The target is the CBM20 domain of 4-alpha-glucanotransferase DPE2 from Arabidopsis thaliana.

Target sequence: SDQDDSVVVQFKICCPDIGEGTSVYVLGTPEKLGNWKVENGLRLNYVDDSIWEADCLIPKADFPIKYRYCKVQKEDSIGFESGGNRELSLHSIGSKQEYIVMSDGLFRAMPWRG

Starting nanobody (VHH) sequence: QLQLVESGGGLVQAGGSLRLSCTASGRVVFMGWFRQGPGKEREFVARINYNGISIYYADSVKGRFTISRDNAKNTLYLQMNSLKSEDTAVYYCAAQRDVYHADESSYDSWGKGTRVTVSS

Computed backbone of the complex, before any changes:
Amino acid sequence: SDQDDSVVVQFKICCPDIGEGTSVYVLGTPEKLGNWKVENGLRLNYVDDSIWEADCLIPKADFPIKYRYCKVQKEDSIGFESGGNRELSLHSIGSKQEYIVMSDGLFRAMPWRG
Amino acid sequence: QLQLVESGGGLVQAGGSLRLSCTASGRVVFMGWFRQGPGKEREFVARINYNGISIYYADSVKGRFTISRDNAKNTLYLQMNSLKSEDTAVYYCAAQRDVYHADESSYDSWGKGTRVTVSS
């Protein structure tokens, strides 16, 4: 029954130039995204071409969610993406959807100056 | 608790084909197939994400096996073609109910397995 009250969200990000031993995580407001704590965050899987992704079942009651990508090494956050929190609400995508893909583009590094 | 039931195993000649099925008792975010051959450690075969787009195969089965899923039926499939004697194993369906992680220790539900024997 809790699955009927939940949405599967795929988080997908391009994160180039990542070093050996470093992974990409999603951290955010819902418990499934660790309540912003890296030890409970959603570890993404490397796919190809610098793409990282994972699917996650998030209770509808936890929406709207706020989240950010971060680089993690040995369970320590070594760098959140820059910019503000990304957001997802059910009213912007329809409350009947069971599956959502968040194709979030590039990991937002320090602003490039030139 | 989540239950996984495999079916479709059997005896088949080398070069033949077999289709395995695994039905879950409820919705599952991530599913995969593992196998354990005689005297060997259990090894990864294939895995698939919820929408069926992110698919990975072990090198030993790439091009011969196809993983798929039907979310309306909570069912995972493994189409095995061009079977070889080294494919002889007990095949296990495995699942991660709520989240996708690639390592074997992250799978929280396992079926009892279905036996595949490939005769030469």

All structures and binding effects described here are computed predictions, and experiments might show otherwise.

## Design 1: Y100->H

The Y100->H variant is predicted to associate with the target as poorly as the starting nanobody, which remains the incumbent, or best design so far. Binder position 100 lies in CDR3, the third binding loop (numbering is sequential along each chain). Histidine offers a smaller, more polar ring than tyrosine, but neither version is placed reliably on the target.

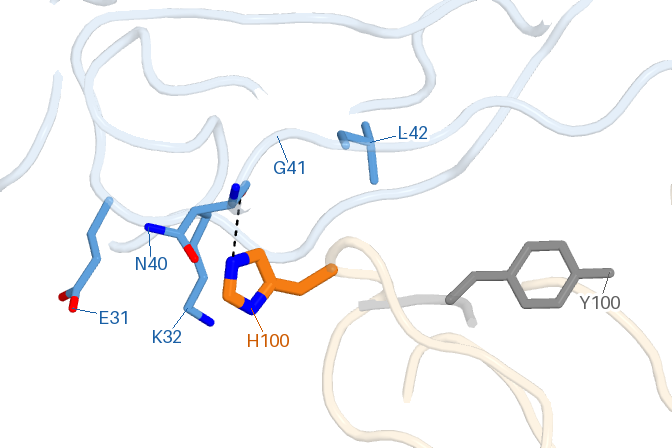
Y100->H with the old binder laid onto the new pose, showing the old side chain in gray, the new one in orange and target residues E31, K32, N40, G41 and L42 in blue. These views use one predicted model apiece and draw its polar contacts as dashes; a bond that most other predictions lack is treated as absent in the text.

## Design 2: D98->T

When D98->T is introduced into the incumbent, predicted binding holds roughly steady. The substitution exchanges a negative charge in CDR3 for a neutral, branched side chain. The binding geometry is uncertain with either residue, and D98 is retained.

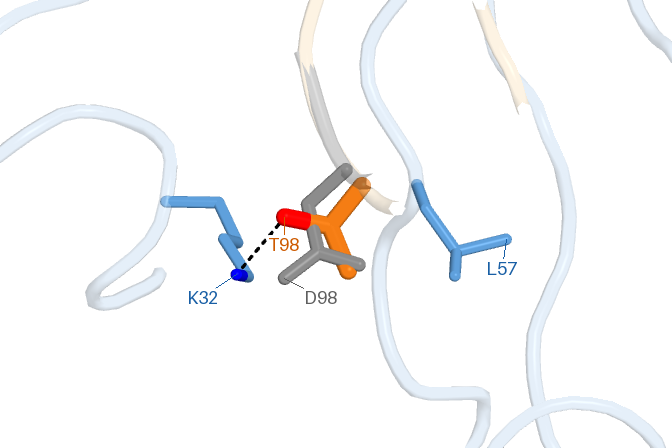
D98->T, shown with target residues K32 and L57.

## Design 3: N51->Y

By the model's reckoning, the N51->Y variant is as weak a binder as the incumbent. Tyrosine gives the second binding loop, CDR2, a broad aromatic surface in place of a small amide. No dependable interface emerges, and the substitution is dropped.

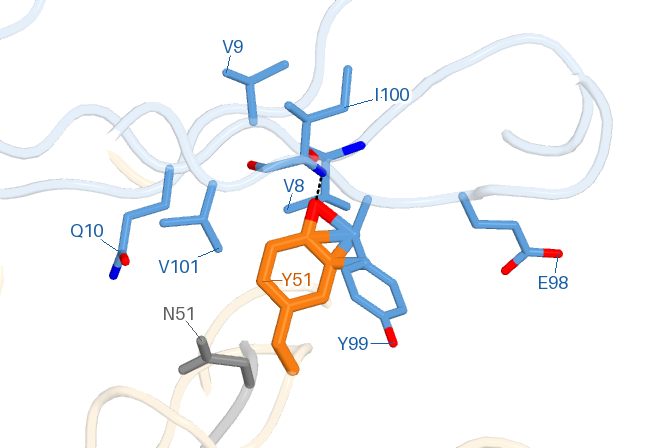
N51->Y, with target residues including V8, Q10, Y99 and V101.

## Design 4: H101->E

Built from the incumbent, the H101->E variant is predicted to be neither stronger nor weaker. A carboxylate replaces a largely neutral ring in CDR3, making the loop more acidic. Both designs lack a settled position on the target, and H101 stays.

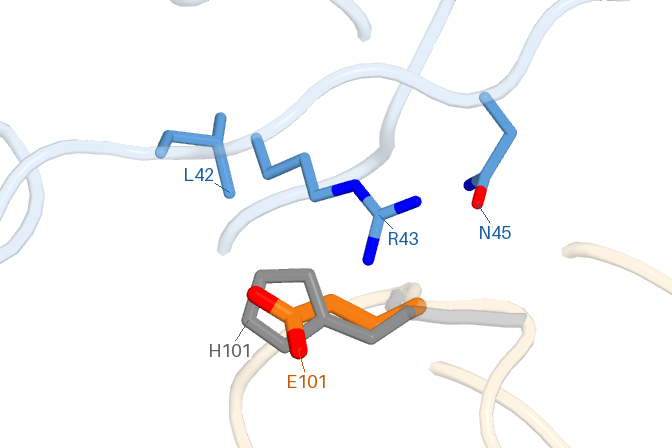
H101->E, shown with target residues L42, R43 and N45.

## Design 5: Y100->R

The Y100->R variant's computed binding parallels the poor showing of the incumbent. Arginine brings flexibility and positive charge to this CDR3 position while remaining bulky. Like histidine, it leaves the complex ill defined and is not carried forward.

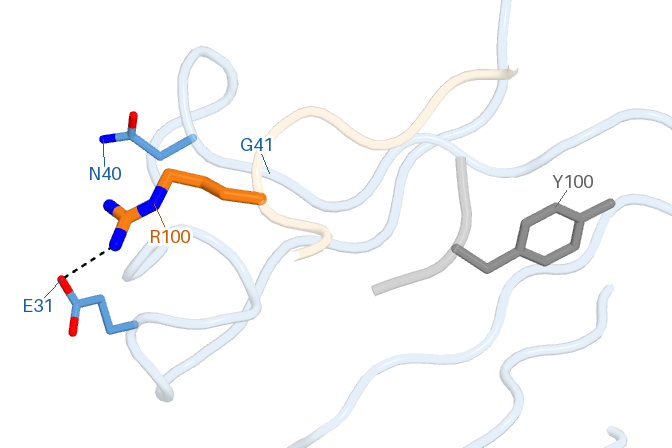
Y100->R, with the old binder overlaid on the new pose and target residues E31, N40 and G41 drawn.

## Design 6: A102->S

The A102->S variant is expected to associate with the target as weakly as the incumbent. Serine adds a hydroxyl to a small CDR3 side chain and could in principle form a hydrogen bond. The placement is too doubtful to identify a partner, and the incumbent stands.

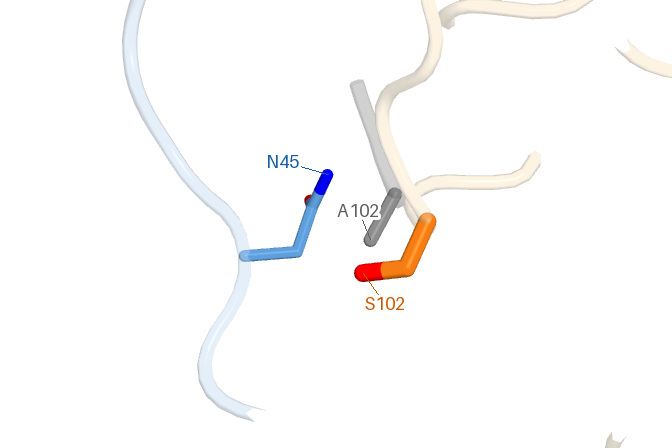
A102->S, shown with target residue N45.

## Design 7: R27->H

When R27->H is introduced, modelled binding stays at the incumbent's low level. The substitution shortens a side chain in the first binding loop, CDR1, and removes most of its positive charge. Contacts cannot be assigned with confidence to either residue, and R27 is kept.

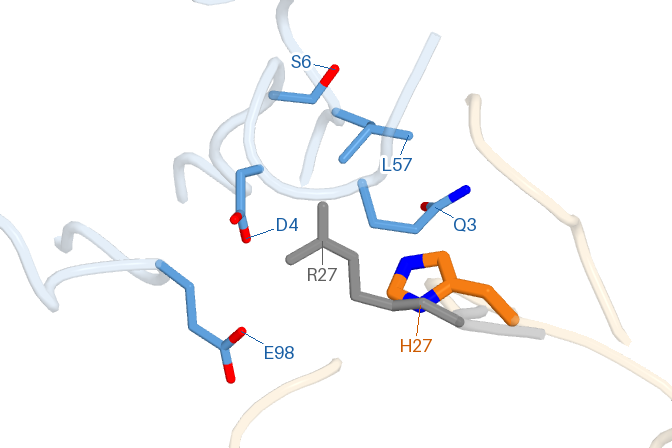
R27->H, with target residues Q3, D4, S6, L57 and E98.

## Design 8: N49->H

By the model's reckoning, the N49->H variant binds just as poorly as the incumbent. Histidine preserves hydrogen-bonding capacity at this CDR2 position but presents it on a larger ring. How the binder meets the target remains unresolved, and N49 stays.

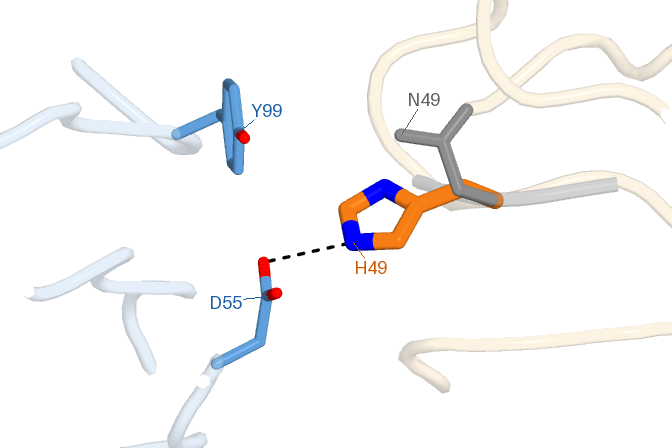
N49->H, with the old binder overlaid on the new pose and target residues D55 and Y99 drawn.

## Design 9: V29->Y

The V29->Y variant, derived from the incumbent, is computed to be an equally weak binder. A compact hydrophobic residue in CDR1 becomes a long aromatic one with a polar tip. The extra reach yields no credible binding mode, and the substitution is set aside.

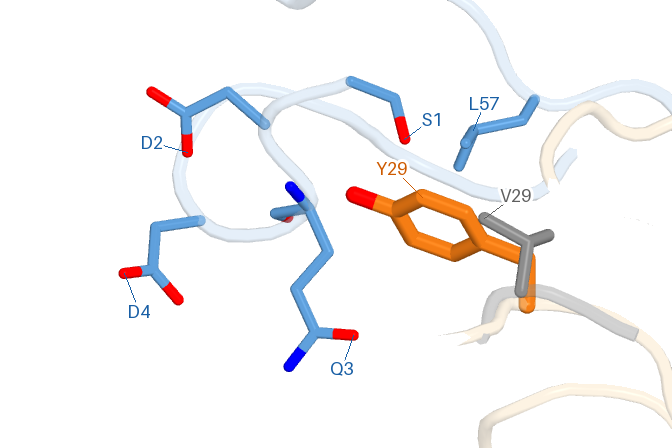
V29->Y, with the old binder overlaid on the new pose and target residues S1 to D4 and L57 drawn.

## Design 10: D98->M

The D98->M variant's predicted binding is as poor as the incumbent's. Methionine puts a flexible, nonpolar chain where CDR3 has an acid. As with threonine, removing the charge does not suffice to define an interface, and aspartate remains.

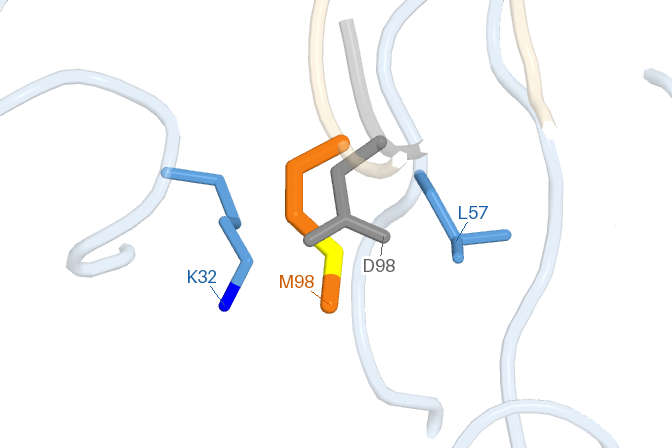
D98->M, shown with target residues K32 and L57.

## Design 11: D103->E

The D103->E variant is predicted to associate no more or less readily than the incumbent. Glutamate keeps the negative charge in CDR3 and extends it by a methylene group. Neither design adopts a trustworthy orientation on the target, and D103 is retained.

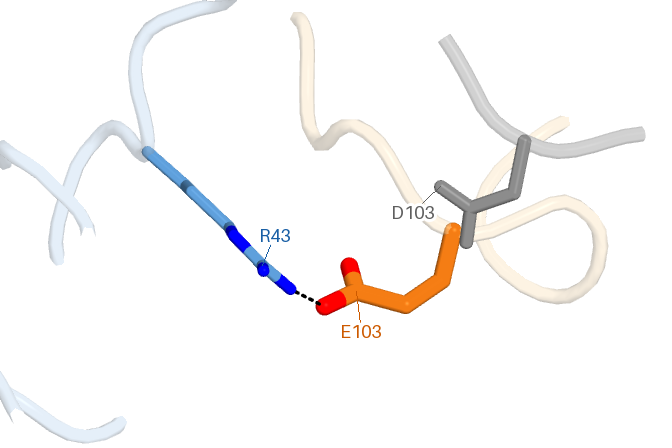
D103->E, shown with target residue R43.

## Design 12: N51->V

When N51->V is introduced into the incumbent, computed binding remains equally poor. Valine makes this CDR2 position hydrophobic and restricts its backbone. As with tyrosine here, the complex is too uncertain to interpret, and the incumbent is unchanged.

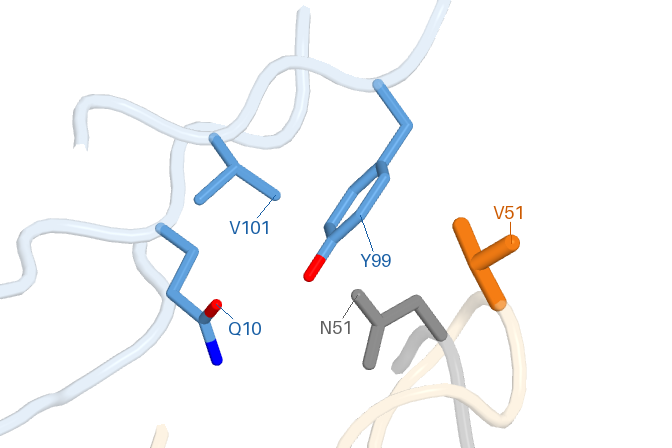
N51->V, with target residues Q10, Y99 and V101.

## Design 13: Y100->S

By the model's reckoning, the Y100->S variant is a far stronger binder than the incumbent, and it takes over that role. The nanobody, previously without a reliable placement, now sits against the target's strands. The backbone of binder S100 hydrogen-bonds to target N45 and pairs with the backbone of target D55. The serine also rests against D55, and its hydroxyl bonds to that residue's main chain.

Backbone pairing requires a close approach. A plausible inference is that tyrosine, histidine and arginine are all too large to allow it, whereas serine fits and adds a polar contact at short range. These variants do not separate the value of small size from that of the hydroxyl.

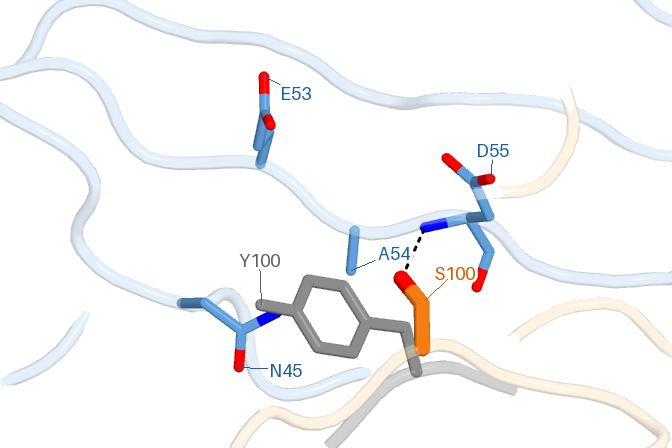
Y100->S, with target residues N45, E53, A54 and D55.

## Design 14: R27->E

The R27->E variant is built from the new incumbent and is predicted to be much the weaker binder. In the incumbent, binder R27 lies against target Q3, hydrogen-bonds to its backbone and forms a salt bridge with target E98. With glutamate, the complex is no longer well defined.

A carboxylate cannot donate the hydrogen bond and would face a like charge at E98. The loss therefore probably reflects a mismatch with this acidic part of the target, and R27 is kept.

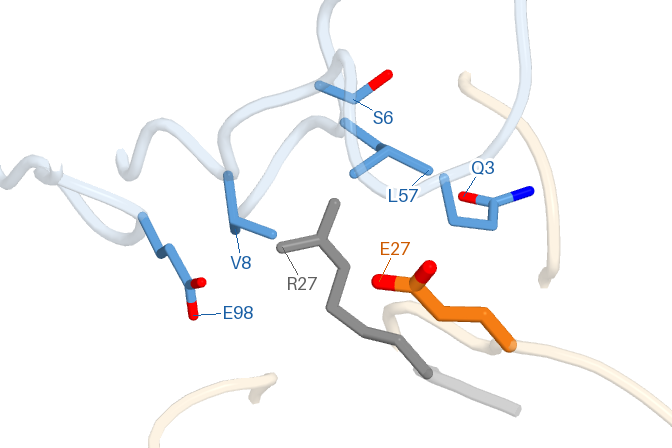
R27->E, with target residues Q3, S6, V8, L57 and E98.

## Design 15: H101->G

In predicted binding, the H101->G variant underperforms the incumbent by a wide margin. Binder H101 nestles against target R43 and hydrogen-bonds to both its side chain and its backbone. Glycine has no side chain to do either, and the variant loses its settled position on the target. Added flexibility next to binder S100 may also loosen the backbone pairing there. The substitution is rejected.

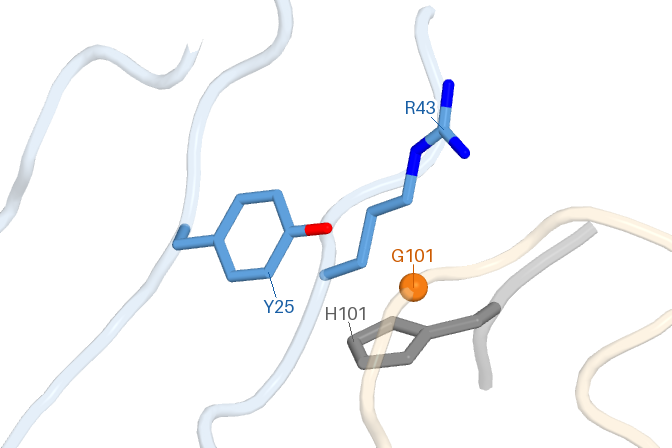
H101->G, with the old binder overlaid on the new pose and target residues Y25 and R43 drawn.

## Design 16: A102->Y

The A102->Y variant is predicted to associate with the target far more readily than the incumbent. Binder A102 touches target N45 and hydrogen-bonds to it through the backbone. Tyrosine preserves these interactions and also reaches target E53, lying against it and forming a hydrogen bond.

The gain likely comes from the ring covering more of the strand surface while its hydroxyl donates to the carboxylate. This variant, carrying S100 and Y102, becomes the incumbent.

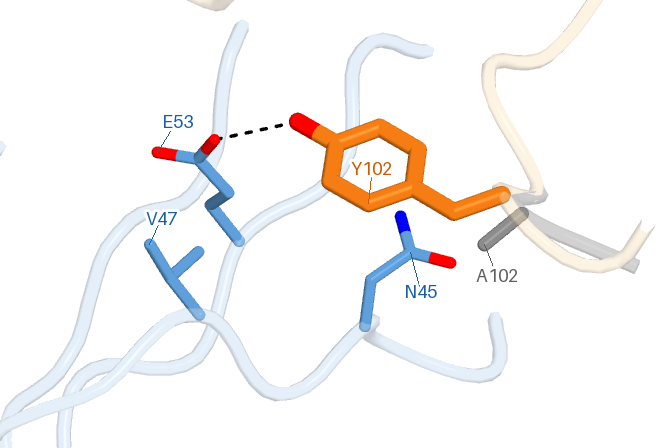
A102->Y, with target residues N45, V47 and E53.

## Design 17: Y102->T

When Y102->T is introduced into the incumbent, predicted binding declines sharply. The tyrosine's contacts with target N45 and E53 give way to an uncertain complex. Threonine retains a hydroxyl but is probably too short to deliver it to E53.

Reach cannot be the whole explanation, since the still smaller alanine supports a defined interface. Threonine's branching near the backbone may additionally disturb the loop where it meets target N45. Y102 is retained.

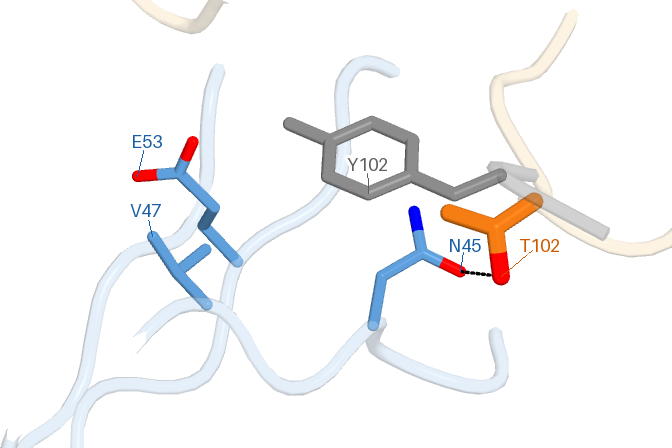
Y102->T, with target residues N45, V47 and E53.

## Design 18: S100->Y

By the model's reckoning, the S100->Y variant is a far weaker binder than the incumbent. Serine holds CDR3 against target N45 and D55, and restoring the starting tyrosine leaves the nanobody without a reliable placement again. Binder Y102 does not compensate, which fits the inference that its contacts depend on a close approach at position 100. S100 stays.

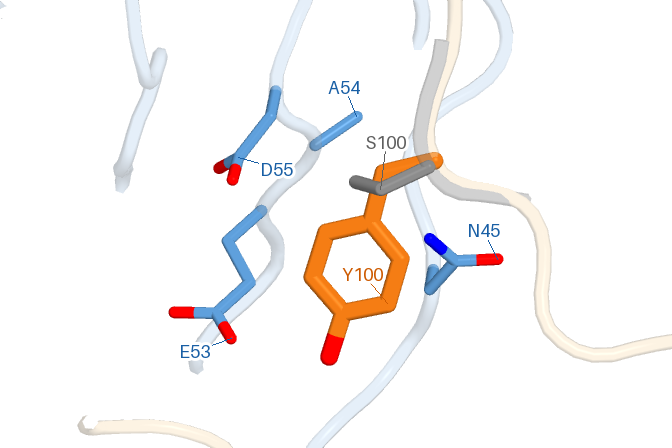
S100->Y, with target residues N45, E53, A54 and D55.

## Design 19: N51->G

Built from the incumbent, the N51->G variant is predicted to be the stronger binder and is carried forward. Binder N51 leans on target Y99, whereas glycine only grazes target D55 and Y99. Elsewhere in CDR2, binder Y50 gains a hydrogen bond to target E98, and binder S54 gains one to target Q10. In CDR1, R27 loses a hydrogen bond to the backbone of target S6.

Because glycine itself makes so little contact, the benefit appears indirect. Its small size or backbone freedom may let CDR2 settle so that neighboring side chains reach their partners.

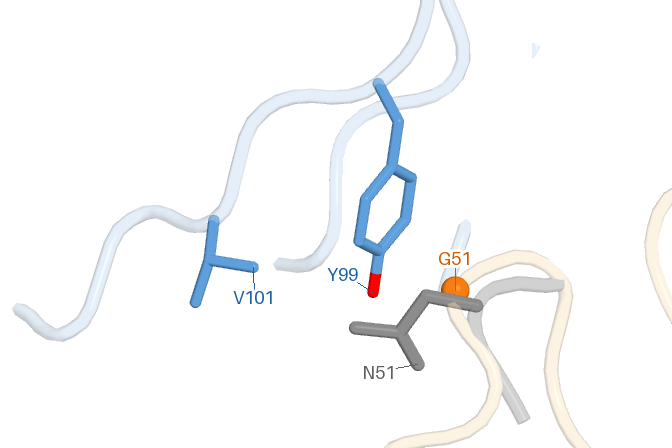
N51->G, shown with target residues Y99 and V101.

## Final design and target preferences

The best design overall combines Y100->S, A102->Y and N51->G. It has a confidently modelled interface and is predicted to bind far better than the starting nanobody.

Final sequence: QLQLVESGGGLVQAGGSLRLSCTASGRVVFMGWFRQGPGKEREFVARINYGGISIYYADSVKGRFTISRDNAKNTLYLQMNSLKSEDTAVYYCAAQRDVSHYDESSYDSWGKGTRVTVSS

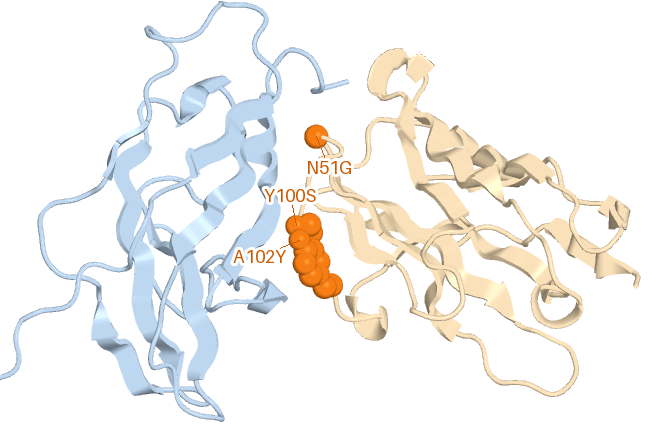
The whole final complex, with the target in pale blue, the binder in pale orange and the substituted residues G51, S100 and Y102 as orange spheres.

The predictions favor a CDR3 that runs close along the target's strands. They call for a small residue such as serine at binder position 100 to pair with target D55, histidine at 101 to engage target R43, and tyrosine at 102 to span target N45 and E53. Acidic residues flank this segment: binder D98 forms a salt bridge with target K32 and pairs with the backbone of target L57, while binder D103 forms a salt bridge with target R43.

In CDR2, the predictions favor glycine at 51 among hydrogen-bonding neighbors. Binder N49 bonds to target D55 and Y99, and binder S54 to target Q10 and E53. Binder Y50 lies against target V8 and Y99 and bonds to target D55 and E98. In CDR1, V29 contacts target V8 and D55, and arginine is favored over glutamate at 27. That arginine engages target Q3, although its salt bridge to target E98 is absent from the final model.

The predictions disfavor bulk at binder position 100, glycine at 101, threonine at 102 and negative charge at 27. Preferences at 29, 49, 50, 54, 98 and 103 rest on modelled contacts alone. Substitutions that make no difference while Y100 is present say little about what a formed interface would tolerate.